# Nanobody mutations against a bacterial DUF2007 domain

The site on this bacterial DUF2007 domain-containing protein posed a mixed chemical problem. It combined an exposed strand edge, whose backbone offered hydrogen bonds, with a helix face where small nonpolar side chains lay among charged ones. A binder had to cover the greasy surface without leaving polar groups stranded.

Target sequence: MAWIRIFRTRKEALWAQKILEKGGFKTTISEDKLFGIPIQRFGVPARFRLLIERADLEKAAEFLAKKIKKK

Starting nanobody (VHH): QVQLVESGGGLVQAGGSLRLSCAASGSIPSDNVMGWYRQAPGKQRELVAAISSGGSITYADSVKGRFTISRDNAKNTVYLQMNSLKPGDTAVYYCNLIFELFGLELGYWGQGTQVTVSS

Backbone model:
Amino acid sequence: MAWIRIFRTRKEALWAQKILEKGGFKTTISEDKLFGIPIQRFGVPARFRLLIERADLEKAAEFLAKKIKKK
Amino acid sequence: QVQLVESGGGLVQAGGSLRLSCAASGSIPSDNVMGWYRQAPGKQRELVAAISSGGSITYADSVKGRFTISRDNAKNTVYLQMNSLKPGDTAVYYCNLIFELFGLELGYWGQGTQVTVSS
Repeated sequence: MAWIRIFRTRKEALWAQKILEKGGFKTTISEDKLFGIPIQRFGVPARFRLLIERADLEKAAEFLAKKIKKK
Repeated sequence: QVQLVESGGGLVQAGGSLRLSCAASGSIPSDNVMGWYRQAPGKQRELVAAISSGGSITYADSVKGRFTISRDNAKNTVYLQMNSLKPGDTAVYYCNLIFELFGLELGYWGQGTQVTVSS
């Protein structure tokens, strides 16, 4: 199992999930109490992950990143 | 695609030691974090220890002084030396790999390895 970005709120995770659904990617929102281990300052606590199949991870991440940048 | 293969779990007496290994294979960015989480029956998965490719280390308070995390960057392999094991350390231990791609934090979980500490 793989995952994309830890979100602070369920609403943010649902927003990202809707974007990915429109791109044809299936995800599950997982709430956890895990501390995210930062890579170079990603150390903001977060409670939600989007779980996704390993095979889809990089394509889904690229798709989501492009949608975020269109703002 | 990345694969994580854990090994080294098993049954051990209280006070004993085990060494866990997790090898990551595939296309992995050089700047990453590897670590170990554990999940006991009926509990949420919790951080045990993590180590960055740059050598930064974090431990859960419950394992400090007993567990040692290390890594071999050339092999993309993380190790957990577990000493002075207690029955409360019984859990499935999961390897974790975290990295950045496309400006997003991404991660993989291993399949898990069972560690059982008998009294």

Residues are numbered sequentially along each chain, without an antibody numbering scheme. All structures and effects described here were computed, and none was confirmed by experiment.

In the starting model, CDR3 made much of the interface. The binder's Glu105, Gly107 and framework Trp109 paired through their backbones with the target's Arg5, Trp3 and Met1. The binder's Leu101, Phe102, Leu104, Leu106 and Tyr108 lay along the target helix around Leu57 and Ala61. Each mutant was built on, and compared with, the best design at that point, called the baseline.

## F102Y/G107N

The predicted effect of F102Y/G107N was negative, and the mutant could not be placed reliably on the target. The binder's Phe102 had rested on target Glu58, Ala61 and Glu62, while Gly107 had paired with the backbone of target Trp3. Tyrosine added only a hydroxyl, whereas asparagine put a side chain where there had been none. Either could have been responsible.

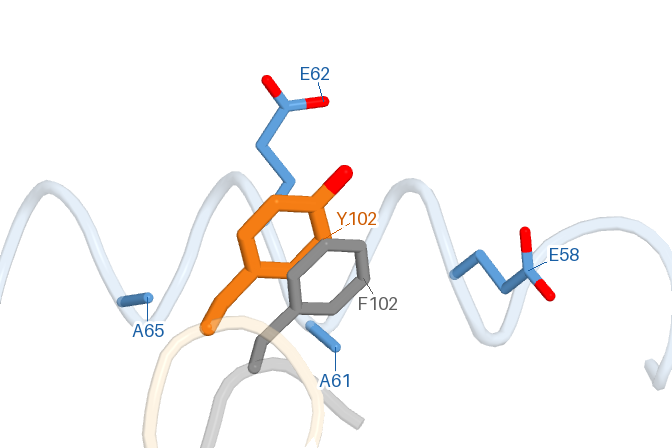
F102Y beside target Glu58, Ala61, Glu62 and Ala65, with the old side chain in gray, the new one in orange and target residues in blue. Each close-up shows one of several predicted models, with close polar atoms joined by dashes; the discussion ignores those that don't recur across predictions.

## L104F/E105Q/G107N

L104F/E105Q/G107N ranked far lower than the baseline, with no dependable binding mode. The binder's Leu104 had fitted against target Ala61, Leu64 and Ala65, and Glu105 had lain on target Trp3. This mutant enlarged the first, neutralized the second and again replaced Gly107, so it may have disturbed helix packing and strand pairing together.

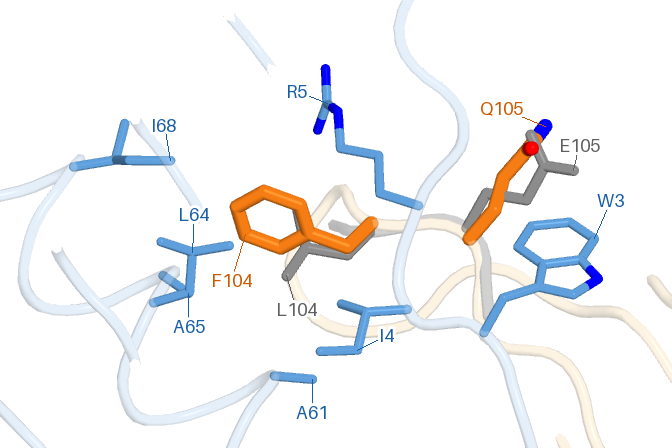
L104F and E105Q with target Trp3, Arg5, Ala61, Leu64 and Ala65.

## F99P/F102W/E105Y

F99P/F102W/E105Y was predicted to be very harmful, and its position on the target was uncertain. The binder's Phe99 had only grazed target Ile39 and Leu57, but proline there would restrict the CDR3 backbone. Larger rings also replaced Phe102 on the target helix and Glu105 beside target Trp3. Strain and crowding were both plausible causes.

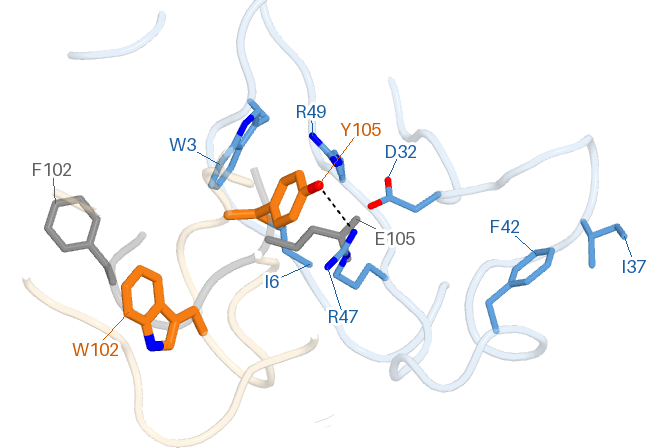
E105Y and F102W with target residues including Trp3, Phe42, Arg47 and Arg49.

## D31W/F102G

D31W/F102G was expected to reduce affinity and gave no trustworthy model of the complex. In CDR1, tryptophan replaced an aspartate that had hydrogen-bonded to target Gln40. In CDR3, glycine removed the ring covering target Ala61 and its neighboring glutamates, and probably loosened the loop as well.

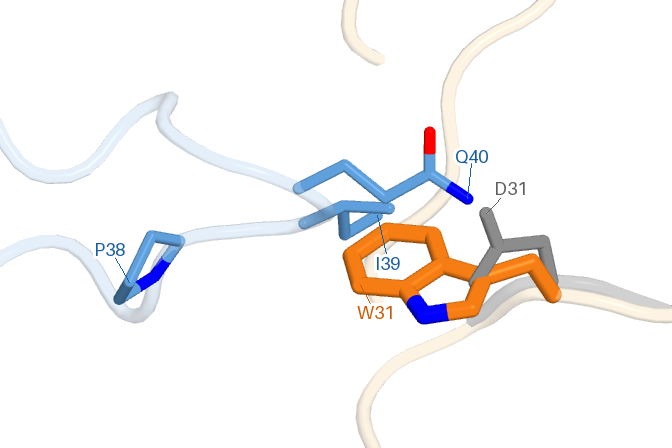
D31W, overlaid on the baseline pose, near target Pro38, Ile39 and Gln40.

## F99R/G107S

The F99R/G107S mutant ranked lower, and no clear placement emerged. Arginine brought a charge to a binder position that had lightly touched the nonpolar Ile39 and Leu57 of the target. Any attraction to target Glu58 was apparently insufficient, or was outweighed by serine replacing the glycine paired with target Trp3.

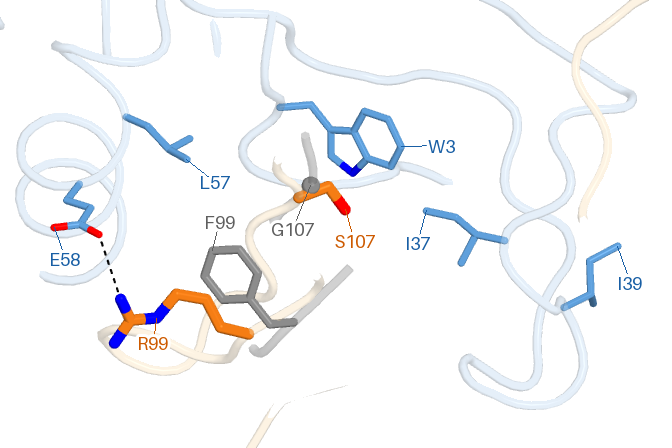
G107S and F99R with target Trp3, Ile37, Ile39, Leu57 and Glu58.

## I98S/F99Y

I98S/F99Y was predicted to be helpful and became the baseline. The binder's Ile98 had packed against target Trp3, Ile37 and Ile39, of which the smaller Ser98 kept only Trp3. Tyr99 used its hydroxyl to hydrogen-bond to target Glu58, which phenylalanine could not do.

The nanobody also shifted. Its Val33 left target Ile37, while in the framework Tyr37 gained a hydrogen bond to target Arg49, Gln44 met target Glu31, and Arg45 paired with the backbone of target Lys33. The gain may have come from the hydroxyl, the new seating or both.

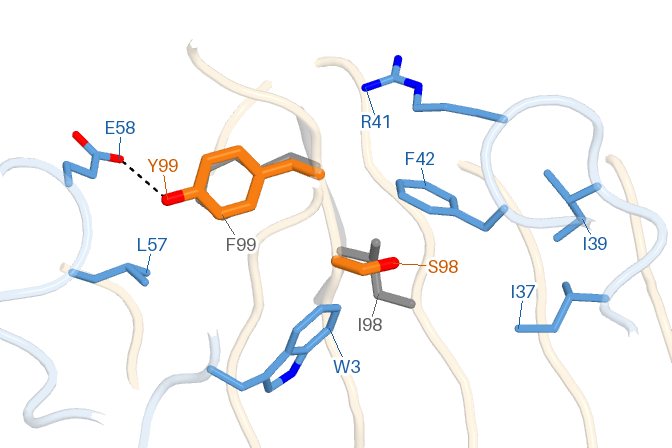
I98S and F99Y with target residues including Trp3, Ile37, Ile39, Leu57 and Glu58.

## N96E/G107W

For N96E/G107W the predicted effect was strongly negative, with no reliable pose. The binder's Asn96 and Gly107 had both met target Trp3, the former by packing and the latter through its backbone. A new negative charge and a bulky indole were plausibly too much for that closely fitted region.

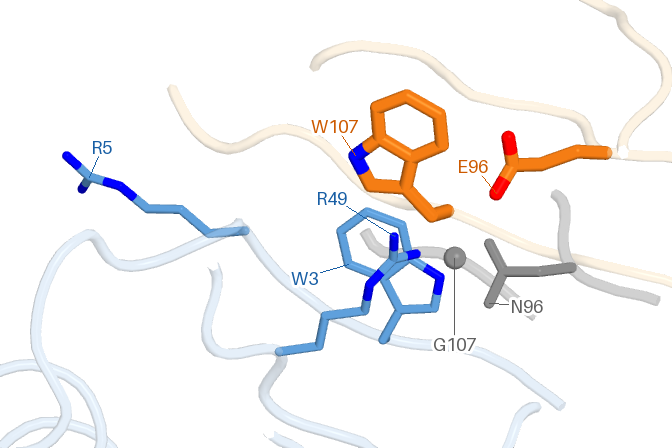
G107W and N96E with target Trp3, Arg5 and Arg49.

## L101V/Y108R

L101V/Y108R was expected to reduce affinity sharply, and the binding mode became uncertain. Valine shortened the binder side chain that had leaned on target Glu58. The binder's Tyr108 had covered target Ala2, Arg54 and Leu57, so arginine there removed an aromatic surface and may have been repelled by the target's own arginine.

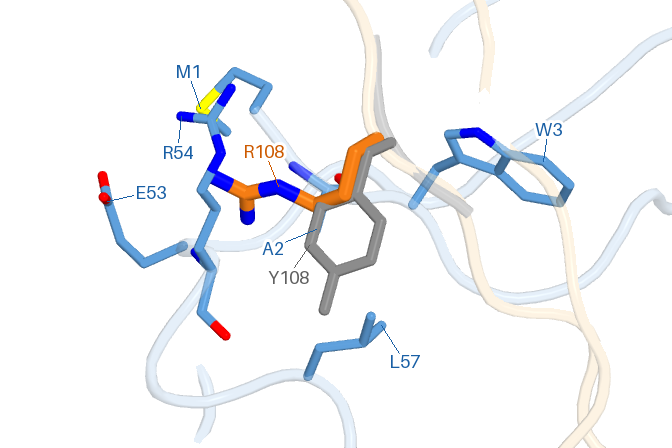
Y108R, superimposed on the baseline pose, with target residues including Ala2, Arg54 and Leu57.

## S98G/E105I/G107S

S98G/E105I/G107S ranked much lower and yielded no convincing complex. All the mutated binder residues had touched target Trp3, and Glu105 had also packed on target Phe42 and paired with the backbone of target Arg5. Removing one side chain, adding another and trading an acid for a branched hydrocarbon probably spoiled the fit along the strand.

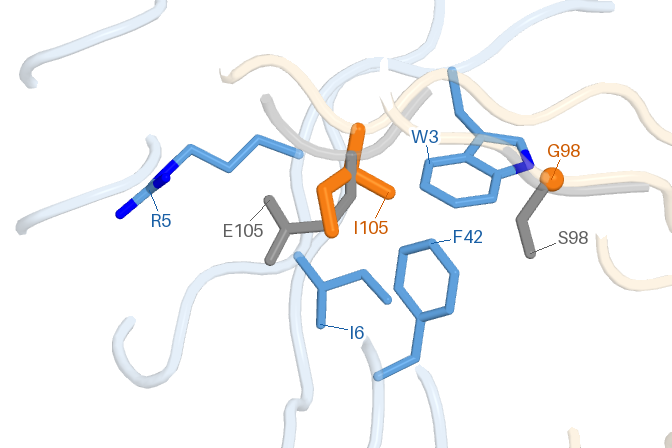
E105I and S98G, placed on the baseline pose, with target Trp3, Arg5, Ile6 and Phe42.

## F102Y

Made alone, F102Y had a positive predicted effect and was carried forward. The ring still lay on target Ala61 and Glu62, where a hydroxyl may have suited the polar, exposed surroundings, although it formed no new hydrogen bond. Elsewhere, the binder's Glu105 took over from Leu104 in packing on target Arg5, and Tyr108 gained a backbone hydrogen bond to target Trp3. The result pointed to G107N as the liability in F102Y/G107N, though the baseline had changed in between.

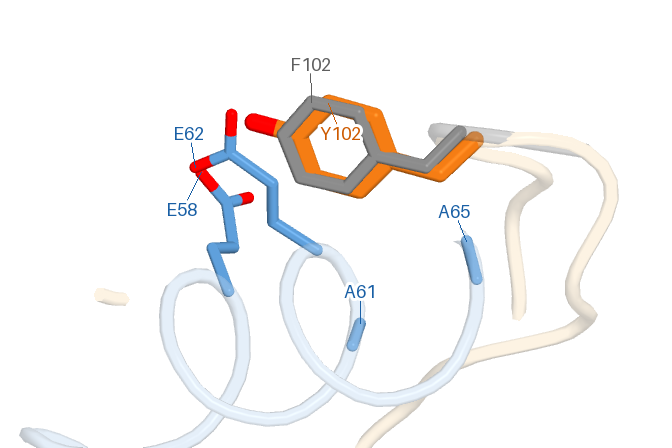
F102Y with target Glu58, Ala61, Glu62 and Ala65.

## Y102L/L104P

Y102L/L104P was predicted to be highly harmful and left the pose unresolved. Leucine took away the ring over target Ala61 and Glu62. Proline replaced the leucine that reached target Ala61, Leu64 and Ala65, and it may also have bent the binder's backbone just ahead of the paired strand.

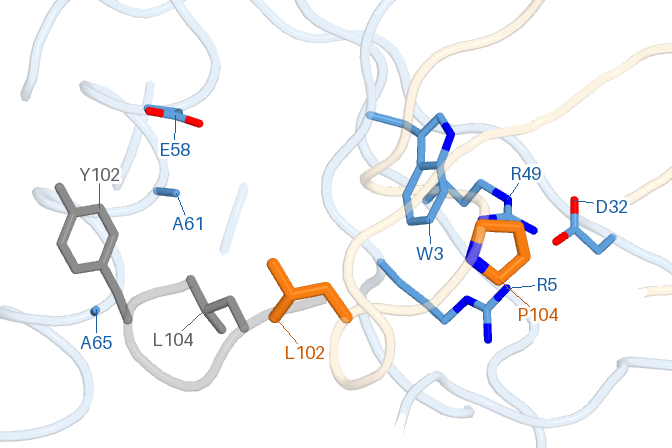
Y102L and L104P, overlaid on the baseline pose, with target residues including Arg5, Glu58, Ala61 and Ala65.

## D31Y/L106F

The D31Y/L106F mutant ranked far lower, without a credible placement. The binder's Asp31 no longer had a stable contact in this baseline, whereas Leu106 sat among target Ile4, Leu57 and Ala61, between strand and helix. An oversized, rigid ring in that space was the likelier cause, but it was not tested alone.

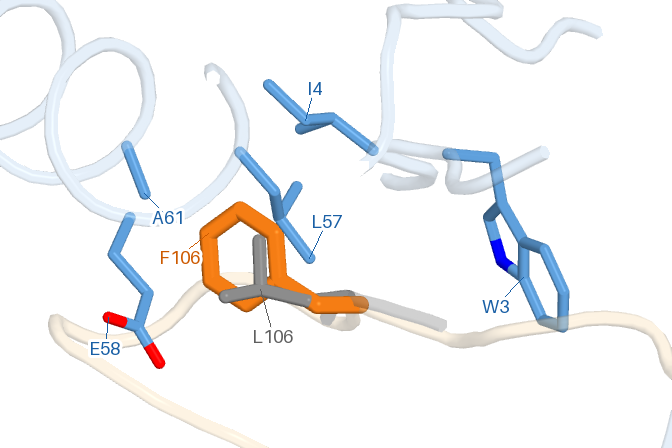
L106F with target Trp3, Ile4, Leu57, Glu58 and Ala61.

## V33T/S53T/E100R

V33T/S53T/E100R was expected to enhance affinity, and the baseline took on all three mutations. The binder's Val33 had packed on target Ile39 and Glu100 had formed a salt bridge with target Arg41, yet neither replacement kept a persistent contact. Position 53 in CDR2 had none before or after. The contacts did not explain the gain, but they suggested that the lost interactions were dispensable.

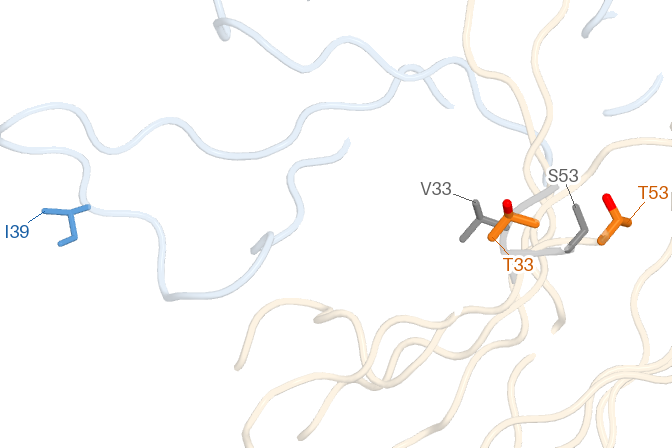
V33T and S53T with target Ile39.

## L104I/G107S

The predicted effect of L104I/G107S was strongly negative. Locally little changed: the binder's Ile104 still touched target Ala61 and Ala65, and Ser107 still paired with target Trp3. However, the nanobody moved. Its Tyr102 reached target Ala65, but Tyr37 lost its bond to target Arg49, and Arg45 and Glu46 came away from target Lys33. Small changes in CDR3 shape had apparently pulled the framework out of position.

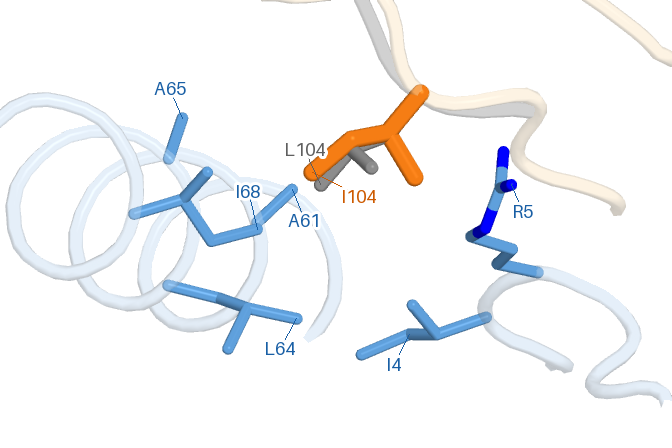
L104I with target residues including Ile4, Ala61, Leu64 and Ala65.

## N96Q/L101S/Y102H

N96Q/L101S/Y102H was predicted to be harmful, despite new hydrogen bonds. The binder's Gln96 stayed on target Trp3 and bonded to target Arg49. Ser101 and His102 both bonded to target Glu58, with the histidine still covering Ala61 and Glu62. These bonds, made in competition with water, may not have repaid the loss of leucine packing on Glu58 and of binder Glu46 packing on target Lys33.

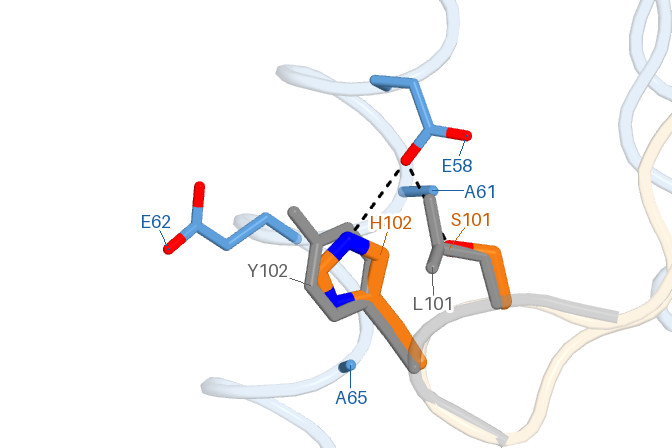
Y102H and L101S with target Glu58, Ala61, Glu62 and Ala65.

## N96Y/S98K/E105K

N96Y/S98K/E105K was expected to reduce affinity greatly. Target Trp3 had been packed by all three original binder residues, but Tyr96 and Lys105 no longer covered it and Lys98 only brushed it. Lys105 kept the backbone pairing with target Arg5, while the charge reversal removed the salt bridge that Glu105 had made to that arginine. The framework also lost contacts with target Arg49 and Lys33. Added positive charge was probably a poor match for this basic surface.

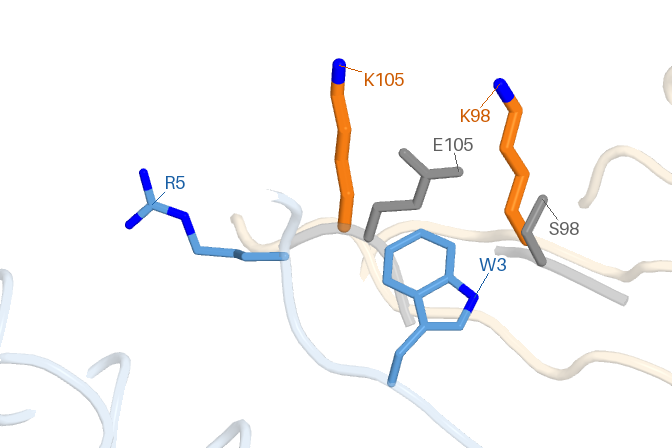
E105K and S98K with target Trp3 and Arg5.

## L97S/S98E/Y99I

L97S/S98E/Y99I ranked well below the baseline, and its binding mode was not resolved. Isoleucine could not reproduce the hydrogen bond from the binder's Tyr99 to target Glu58, and Glu98 brought a charge where serine had met target Trp3. The binder's Leu97 had hardly touched the target, so any cost of replacing it may have involved support for the loop.

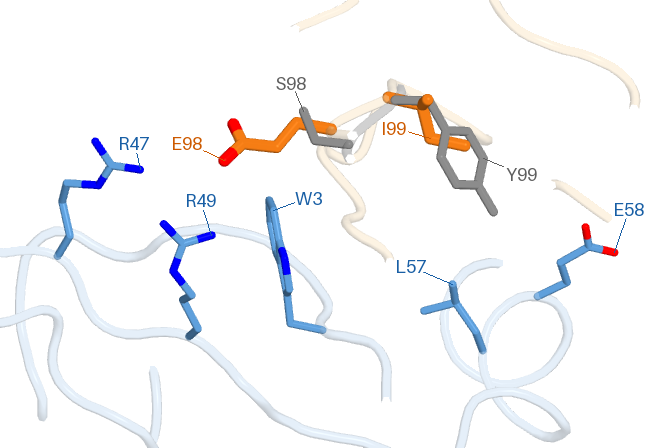
S98E and Y99I with target Trp3, Arg47, Arg49, Leu57 and Glu58.

## T53S/Y99F/Y102F

T53S/Y99F/Y102F, which restored three starting residues, had a negative predicted effect. The binder's Phe99 packed on target Leu57 in place of the hydrogen bond to Glu58. Phe102 kept the contacts with target Ala61 and Glu62, and position 53 still made no lasting contact. This agreed with the earlier gain from F102Y and suggested, without isolating it, a benefit from the Tyr99 hydroxyl.

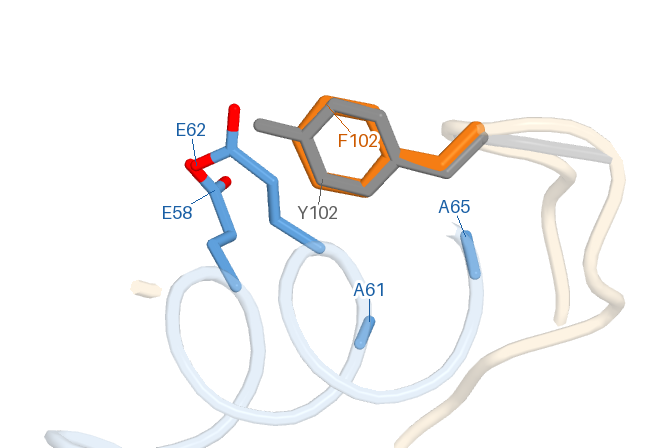
Y102F with target Glu58, Ala61, Glu62 and Ala65.

## L97R/G107W

L97R/G107W was predicted to be very harmful. The binder's Arg97 lost the faint contact that leucine had made with target Trp3. Trp107 kept the backbone bond and added packing on target Trp3 and Arg5, but the pose shifted. The binder's Tyr102 reached target Ala65, Leu104 reached target Ile4, and Gln1 moved from target Arg54 to Ala55. Meanwhile, its Tyr37 and Arg45 lost their bonds to target Arg49 and Lys33. As with L104I/G107S, the displaced framework probably cost more than the new contacts provided.

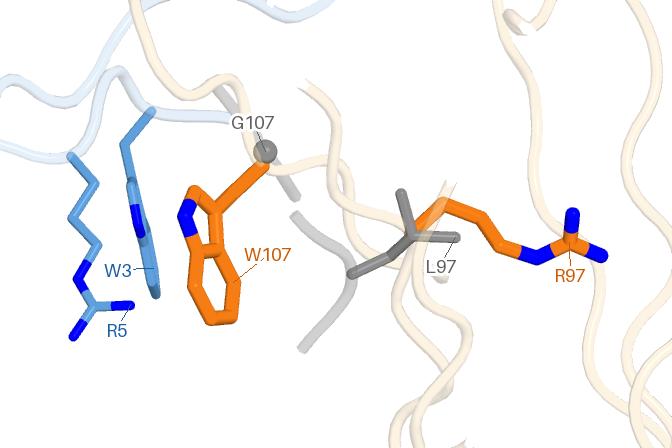
G107W and L97R with target Trp3 and Arg5.

## The resulting design

The best design carried V33T/S53T/I98S/F99Y/E100R/F102Y. It ranked far higher than the starting nanobody, and its interface was modelled with confidence.

Final sequence: QVQLVESGGGLVQAGGSLRLSCAASGSIPSDNTMGWYRQAPGKQRELVAAISTGGSITYADSVKGRFTISRDNAKNTVYLQMNSLKPGDTAVYYCNLSYRLYGLELGYWGQGTQVTVSS

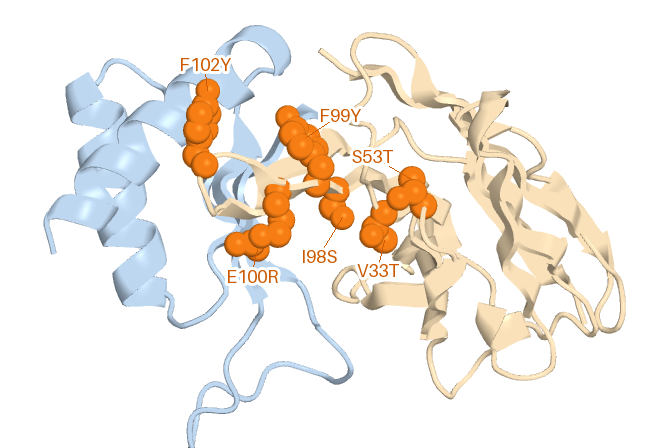
The whole final complex, with the target in pale blue, the binder in pale orange and the side chains that differ from the start as orange spheres.

## What the predictions favored

Along the target strand from Met1 to Arg5, the predictions favored backbone pairing through the binder's Glu105, Gly107 and Trp109. Every mutant that replaced Gly107 ranked lower, whether with serine, asparagine or tryptophan, although each carried other mutations too. The best design surrounded target Trp3 with compact polar residues, Asn96 and Ser98, and offered the acidic Glu105 to target Arg5.

On the target helix, it kept leucines at binder positions 101, 104 and 106, with Tyr108 over target Ala2, Arg54 and Leu57. Tyrosine was favored at positions 99 and 102, the first bonding to target Glu58 and the second covering Ala61 and Glu62. Only the preference at 102 was shown by a single mutation.

The binder's framework supplied another anchor, with Tyr37 on target Arg49, Gln44, Arg45 and Glu46 around target Lys33, and Leu47 on target Phe35. CDR1 and CDR2 made no steady contact in the final model.

The lower-ranked mutants argued against proline in CDR3, bulky or newly charged side chains around target Trp3, and reshaping the leucines on the helix. Extra hydrogen bonds or packing did not improve the predictions when existing packing or framework contacts were lost in exchange.